Q: The target is proteasome assembly chaperone 3 from Diptera: MYNIRVLKMKDSVLLYIGQDKAESFDEMAVAMPNANNASEVIGTTIIGPPDGSGAQDLAQRLAKKLKKQVYLSLGSSVPNDRIVRPSIEKKIFDDIKNNIECF
The starting nanobody, with residues numbered sequentially along each chain: QVQLQESGGGLVQPGGSLRLSCAASGFTFPILGMGWFRQAPGKEREFVAASDWSDGSTNYADSVKGRFTISTDNAKNTVYLQMNSLNSGDTAVYYCAAYEIDRSGLLTFSVKQYWGQGTQVTVSS

Folding the sequences together gives this model.
């Protein structure tokens, strides 16, 4: 069982994904829309190794979708393989689409 | 419950071929895909090949690209691995894997990964 934990703030959102009873906070990426071109996003890793989990790229896509600054942390137990990871990402975007008020 | 049944392993000479099969049953949610991993003695399990059932794409480890071919029969929940031009570096236990995900809950999901018992492939003269 995995949880998507959302901390909604005035101009930004934090998303954490972790497995029940195995949650860890080892990395965080941040991304934000470019002030000069709102369709462009800028992202970087601020905690942990750069983009080892794909969090930086995902944070950039989330910031573009939400049009706000996004902090993203993926727990170490979250799958990063080519079969499961795309479905996890689709789940996140579907929850945003269907429940935008929570973000 | 969920079962993965592998077959097709064995002893083969260098340059030879084998075809592995894995049949899946007992899943509650749609299978996202199936794939093959292998583990040689004293080494970690490594990815070999996978088939993504959402778009039909395939993916291979660099060490097997061009020699191995994954194919599927989605109606039978079965994956195949055609292994050609085998060499001693291919000697390993080959494991079938399948992935199941439940995305129905808000802000929650579950992932189940299933493994077969493995089939031995030995490449020896």
């Amino acid at each position: 069982m995995y949880n998507i934990r959302v901390l909604k703030m005035k101009d930004s959102v934090l998303l954490y994904i972790g497995q029940d009873k195995a949650e860890s906070f080892d990395e965080m990426a941040v991304a934000m829309p470019n002030a000069n071109n709102a369709s462009e996003v800028i992202g970087t890793t601020i905690i942990g190794p750069p983009d080892g989990s794909g969090a930086q790229d995902l944070a950039q896509r989330l910031a573009k979708k939400l049009k706000k600054q996004v902090y993203l942390s993926l727990g170490s137990s979250v799958p990063n393989d080519r079969i499961v990871r795309p479905s996890i990402e689709k789940k996140i975007f579907d929850d945003i689409k269907n429940n935008i008020e929570c973000f | 419950q969920v079962q993965l049944q592998e077959s097709g392993g064995g002893l083969v000479q260098p340059g030879g071929s084998l075809r592995l099969s894995c049949a899946a049953s007992g899943f509650t949610f749609p299978i996202l895909g199936m794939g093959w991993f292998r583990q040689a003695p004293g080494k970690e399990r490594e990815f070999v090949a996978a088939s993504d059932w959402s778009d039909g794409s395939t993916n291979y480890a660099d060490s097997v690209k061009g020699r191995f071919t994954i194919s599927t029969d989605n109606a039978k929940n079965t994956v195949y691995l055609q292994m050609n031009s085998l060499n001693s570096g291919d000697t390993a236990v080959y494991y079938c894997a399948a992935y199941e995900i439940d995305r129905s809950g808000l802000l929650t999901f579950s992932v189940k990964q299933y493994w077969g018992q493995g089939t031995q492939v030995t490449v020896s003269s």

A: All structures and binding outcomes here are computed predictions, not assay results.

Q: What does I101Y+L106V+T108N in the binder's CDR3 do to complex formation?

A: It is predicted to be disfavoured. Originally, I101 rests against target S87, L106 meets target D95 and N99, and T108 hydrogen-bonds to target Y2 and K91. The variant has no reliable placement, and no single mutation can be blamed.

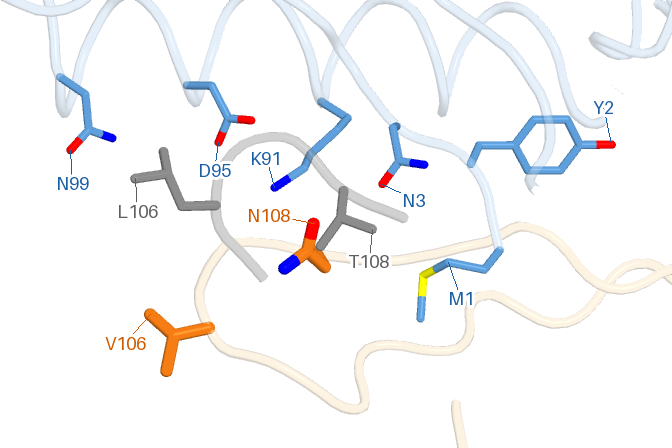
T108N and L106V overlaid on the earlier pose near target Y2, K91, D95 and N99, with old side chains gray, new ones orange and target residues blue. Dashes in these pictures mark polar contacts in a single prediction; the description keeps to bonds found in a majority of the models.

Q: Does Y99F+G105S, also in CDR3, impair binding?

A: Yes, predicted binding is weaker. Y99 lies against target I83 and V84, and G105's backbone hydrogen-bonds to target K91. With a hydroxyl removed at one site and a side chain added at the other, the binding mode becomes uncertain.

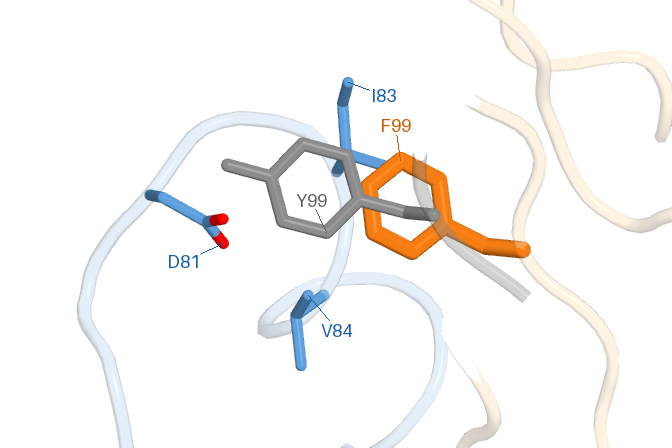
Y99F beside target D81, I83 and V84.

Q: Claim: G33D+S54D binds better than the incumbent, still the starting design. Agree or disagree?

A: Agree, it is predicted to bind better and becomes the incumbent. Neither position had a lasting contact. Now D33 in CDR1 hydrogen-bonds to target S87, and D54 in CDR2 forms a salt bridge with target K90. Binder D52 and D55 also pair with that lysine, and framework F37 reaches target D81, while binder I101 loses its hold on target S87. Acidic groups seem to suit this face of the helix, though the mutations' shares are unknown.

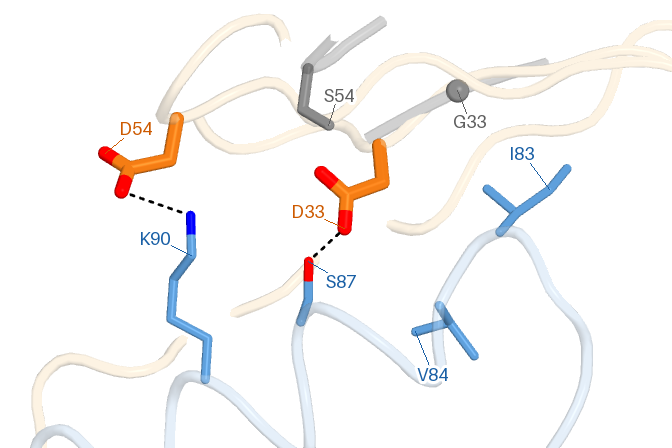
G33D and S54D with target S87 and K90.

Q: Predict the outcome of Y99F alone on this new incumbent.

A: Complex formation is predicted to be strongly disfavoured, with no dependable docking. In the incumbent, Y99 hydrogen-bonds to target D81 while lying against D81, I83 and V84. Phenylalanine keeps the ring and drops only the hydroxyl, suggesting that this hydrogen bond matters.

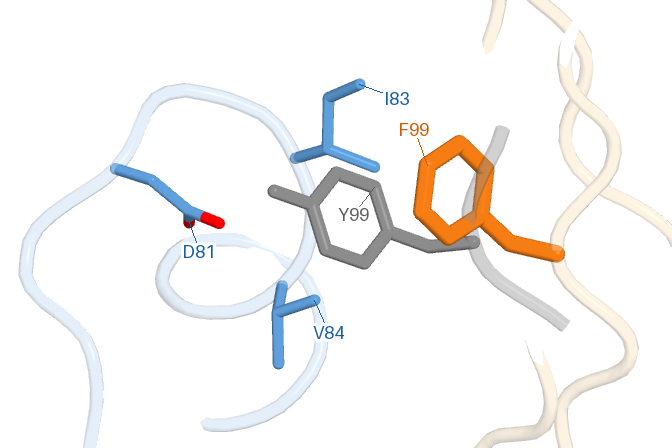
Y99F near target D81, I83 and V84.

Q: Does F109N in CDR3 impair binding?

A: Yes, severely in the prediction, and the pose is unresolved. F109 pairs backbones with target Y2, and its ring nestles among target Y2, I4, I17, I88 and K91. Small, polar asparagine probably cannot fill that largely hydrophobic pocket.

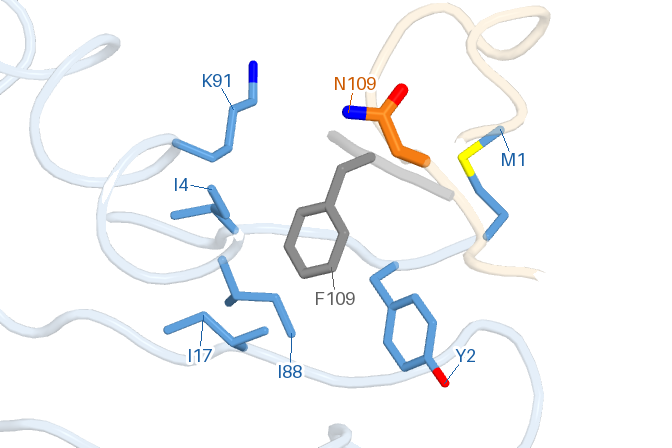
F109N overlaid on the earlier pose among target Y2, I4, I17, I88 and K91.

Q: Would you agree that G35S+Y99L+T108N beats the incumbent?

A: No, it is predicted to bind far worse, with no trustworthy placement. G35 in CDR1 only grazes target I83, whereas Y99 and T108 hydrogen-bond to target D81 and the Y2 backbone, respectively. Leucine cannot make tyrosine's bond, which may contribute, but the effects are not separated.

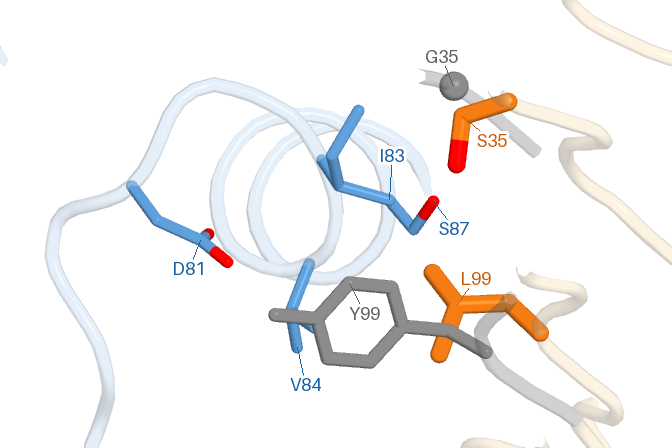
Y99L and G35S near target D81, I83, V84 and S87.

Q: How does V111L in CDR3 affect complex formation?

A: It is predicted to be favoured, and L111 carries forward. Valine touches target Y2 and V84; leucine keeps those and reaches P79 and I88, plausibly covering the hydrophobic patch more fully. Binder N59 also gains a hydrogen bond to the backbone of target R82.

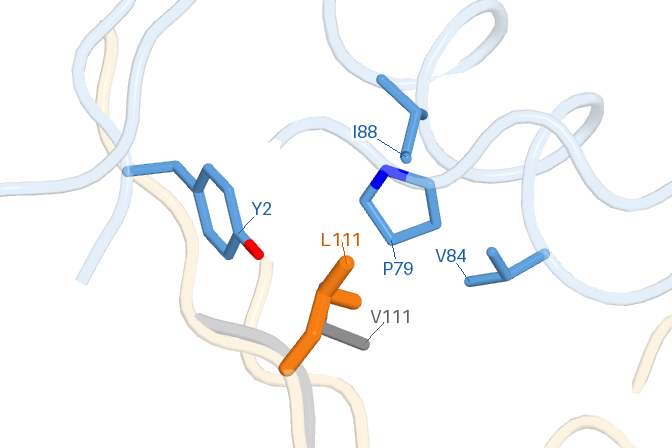
V111L among target Y2, P79, V84 and I88.

Q: Does F109Y impair binding?

A: Yes, predicted binding falls sharply, and no pose is convincing. The ring that sat among target Y2, I4, I17, I88 and K91 now carries a hydroxyl. Burying a polar group in such greasy surroundings is probably costly.

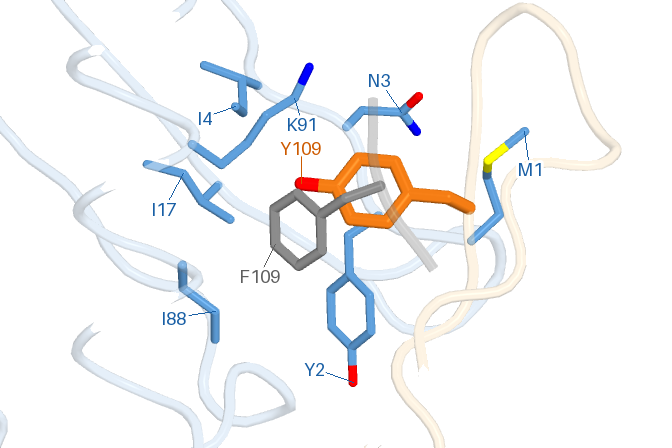
F109Y overlaid on the earlier pose near target Y2, I4, I17, I88 and K91.

Q: Claim: L107F+F109V, both in CDR3, improves on the incumbent. Agree?

A: Disagree; modelled binding is far worse. F107 keeps leucine's backbone pairing with target I4 and extends to target C102 and F103. V109, however, loses target I4, I17 and I88, and polar links to target S87, K90 and R82 also go. The underfilled pocket is the likelier cause, given the other substitutions at 109.

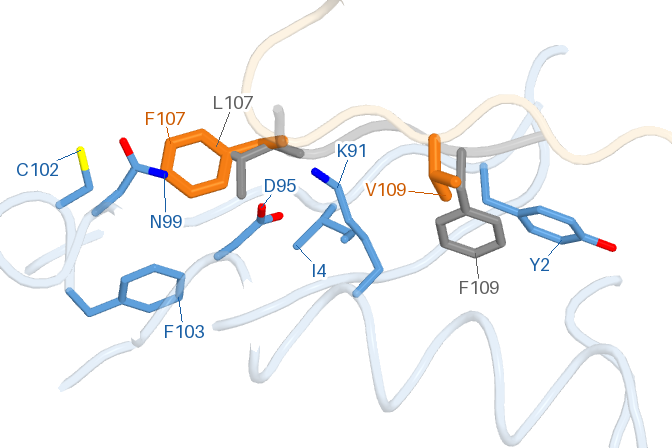
L107F and F109V with target Y2, I4, K91, C102 and F103.

Q: Predict the outcome of F29G in CDR1.

A: Complex formation is predicted to be about unchanged, so the incumbent stays. Neither side chain nor backbone at 29 engages the target consistently, before or after. Binder L111 slips off target I88 at no evident cost.

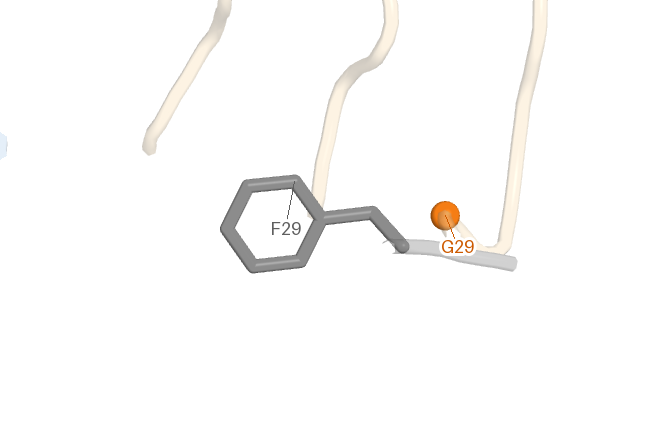
F29G, with no target residue close enough to be drawn.

Q: Does M34Y+R103D+F109Y impair binding?

A: Yes, heavily, in a prediction that settles on no clear pose. M34 in CDR1 only brushes target I83, while R103 in CDR3 leans on target K91. Aspartate might seem suited to the lysines there, but F109Y is already damaging alone and obscures the other effects.

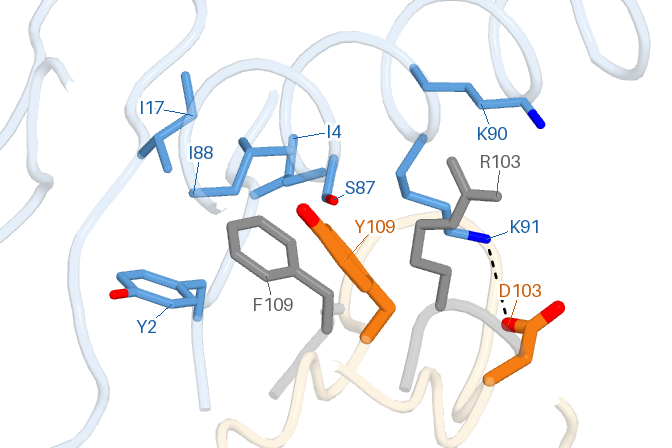
F109Y and R103D near target Y2, I4, I88, K90 and K91.

Q: Claim: N59D+L107F+L111V is a better binder than the incumbent. Your view?

A: Agree, predicted binding improves, making this the incumbent. In CDR2, D59 replaces asparagine's hydrogen bonds to target R82 with a salt bridge. F107 keeps its backbone pairing with target I4, giving up V6 but gaining N99, C102 and F103. Returning to V111 sacrifices target V84 and I88. Since leucine helped there earlier, the gain probably comes from the charge pair, the larger ring or both.

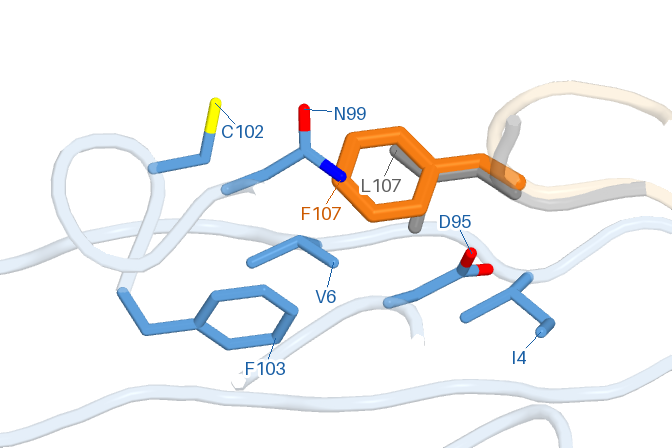
L107F with target I4, V6, D95, N99, C102 and F103.

Q: What does A50V in CDR2 do to complex formation?

A: It is predicted to be strongly disfavoured, and the placement becomes unreliable. A50's methyl sits against target I83, as do framework F37 and F47. There is probably no room for a branched side chain.

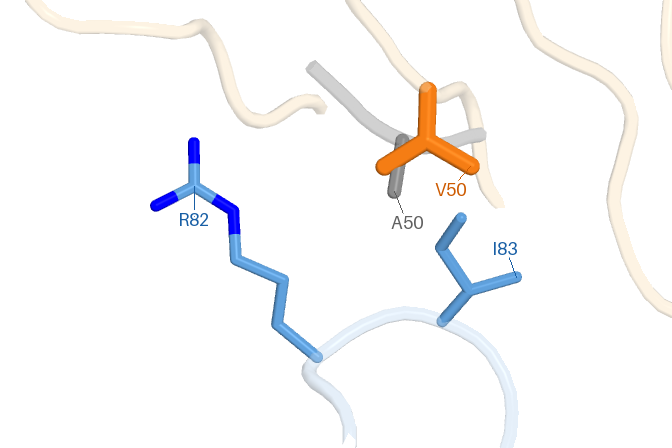
A50V beside target R82 and I83.

Q: Does R103W+L106Q+F107Y impair binding?

A: Yes, the predicted loss is large. W103 touches target I4 and K91 but lacks arginine's hydrogen bond to the backbone of target S87. Q106 is as peripheral as leucine was. Y107 keeps the backbone pairing but loses target D95, N99, C102 and F103, and binder G105 releases target K91. The loop's grip seems to loosen, with no single culprit identifiable.

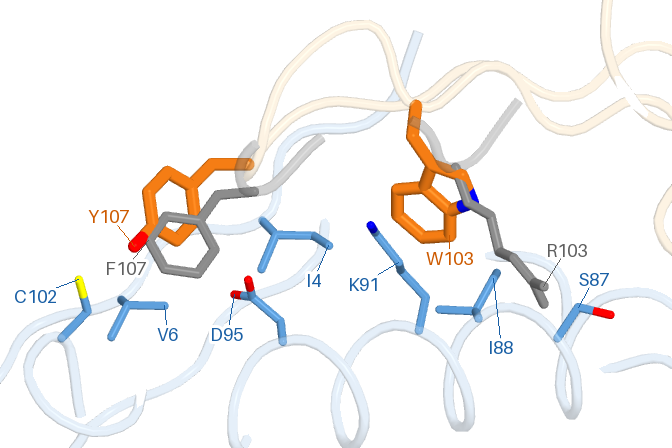
F107Y and R103W near target I4, S87, K91, D95 and C102.

Q: Agree or disagree that Y99R+S110A outdoes the incumbent?

A: Disagree; it is expected to bind far worse. R99 forms a salt bridge with target D81 but abandons tyrosine's contacts with I83 and V84, and binder F37 loses target D81 and I83. Position 110 in CDR3 only skims target M1 either way. A charge pair apparently cannot replace a ring and hydroxyl together, although S110A may contribute.

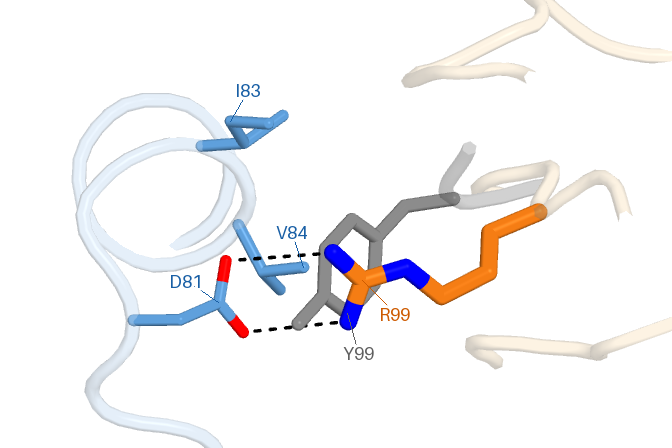
Y99R with target D81, I83 and V84.

Q: Predict the outcome of I101S+R103E+Q113K, all in CDR3.

A: Complex formation is predicted to be strongly disfavoured, with no credible docking. I101 lightly touches target V84 and S87, and Q113 target D81. R103 does more, lying along target K90 and K91 and bonding to the S87 backbone. Glutamate cannot donate that bond, a possible cost despite its complementary charge.

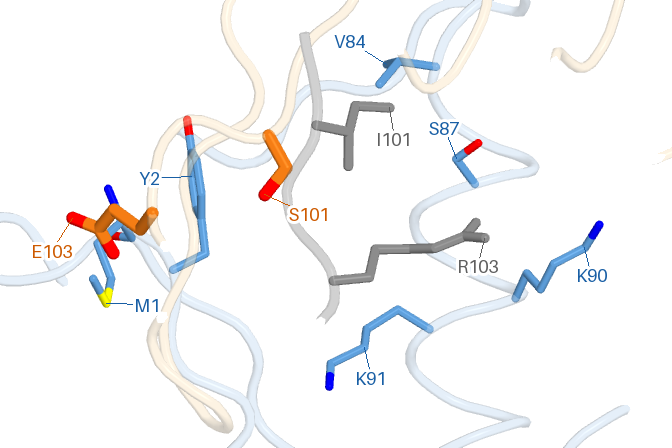
R103E and I101S overlaid on the earlier pose near target V84, S87, K90 and K91.

Q: Does G35V+D55G+G105K impair binding?

A: Yes, greatly, as modelled. V35 now presses on target I83, while binder A50 loses that contact. G55 cannot form aspartate's salt bridge with target K90, and binder D54's bridge goes too. K105 retains glycine's backbone bond to target K91 but adds positive charge nearby. Crowding and poorer charge matching may both contribute.

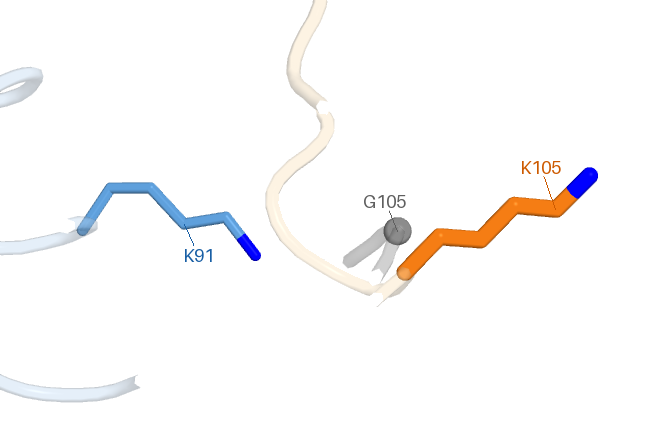
G105K beside target K91.

Q: Claim: T108D+F109Y+V111I binds better than the incumbent. Agree or disagree?

A: Disagree; predicted binding is far weaker. D108 loses threonine's hydrogen bond to the backbone of target Y2, while I111 adds target V84 and I88. Y109 keeps phenylalanine's contacts here, so contacts alone do not reveal its cost, but a buried hydroxyl remains a suspect.

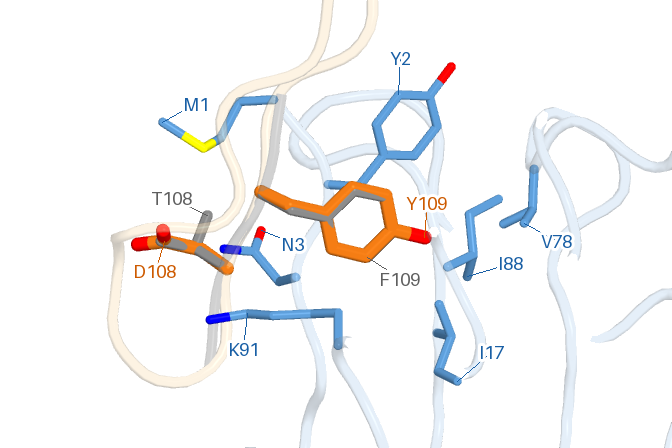
F109Y and T108D near target M1, Y2, I17, I88 and K91.

Q: How does D33V affect complex formation?

A: It is predicted to be strongly disfavoured. Aspartate's hydrogen bond to target S87 gives way to glancing contact with I83 and S87. Binder D52 picks up a bond to that serine, but binder D54 loses target K90, and binder A50 loses target I83. D33 appears to help align the surrounding interface.

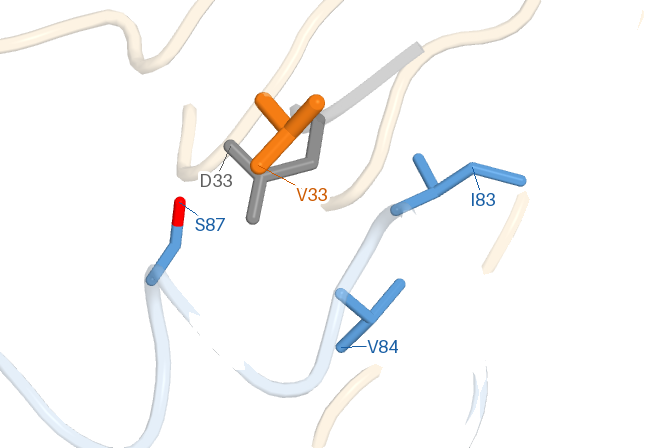
D33V near target I83, V84 and S87.

Q: Which design is best overall?

A: The one from round 12, carrying G33D+S54D+N59D+L107F, with position 111 back to valine. It has a confidently modelled interface and is predicted to bind far better than the start.

Its sequence is: QVQLQESGGGLVQPGGSLRLSCAASGFTFPILDMGWFRQAPGKEREFVAASDWDDGSTDYADSVKGRFTISTDNAKNTVYLQMNSLNSGDTAVYYCAAYEIDRSGLFTFSVKQYWGQGTQVTVSS

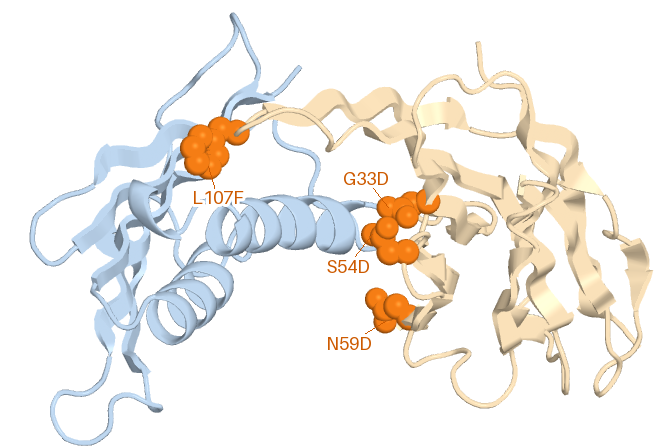
The final complex, with the target pale blue, the binder pale orange and side chains that differ from the start as orange spheres.

Q: What does this target want from a binder?

A: The predictions favour a CDR3 whose backbone pairs with target Y2 and I4, with phenylalanine at 109 filling the pocket by target I17 and I88. The best design supports this with T108's hydrogen bond to target Y2 and a large hydrophobic residue at 107 reaching target C102 and F103. Position 111 suits a hydrophobic side chain, with leucine preferred to valine in the only direct comparison.

They also favour tyrosine at 99, bonding to target D81 while covering I83 and V84, and small alanine at 50. Aspartates suit position 33 opposite target S87, positions 52, 54 and 55 around target K90, and position 59 opposite target R82. Keeping R103 looks prudent, though it is never changed alone.

The changes to avoid, by these predictions, are smaller or more polar residues at 109, removing the hydroxyl at 99, adding bulk at 50 and swapping D33 for a hydrophobic residue.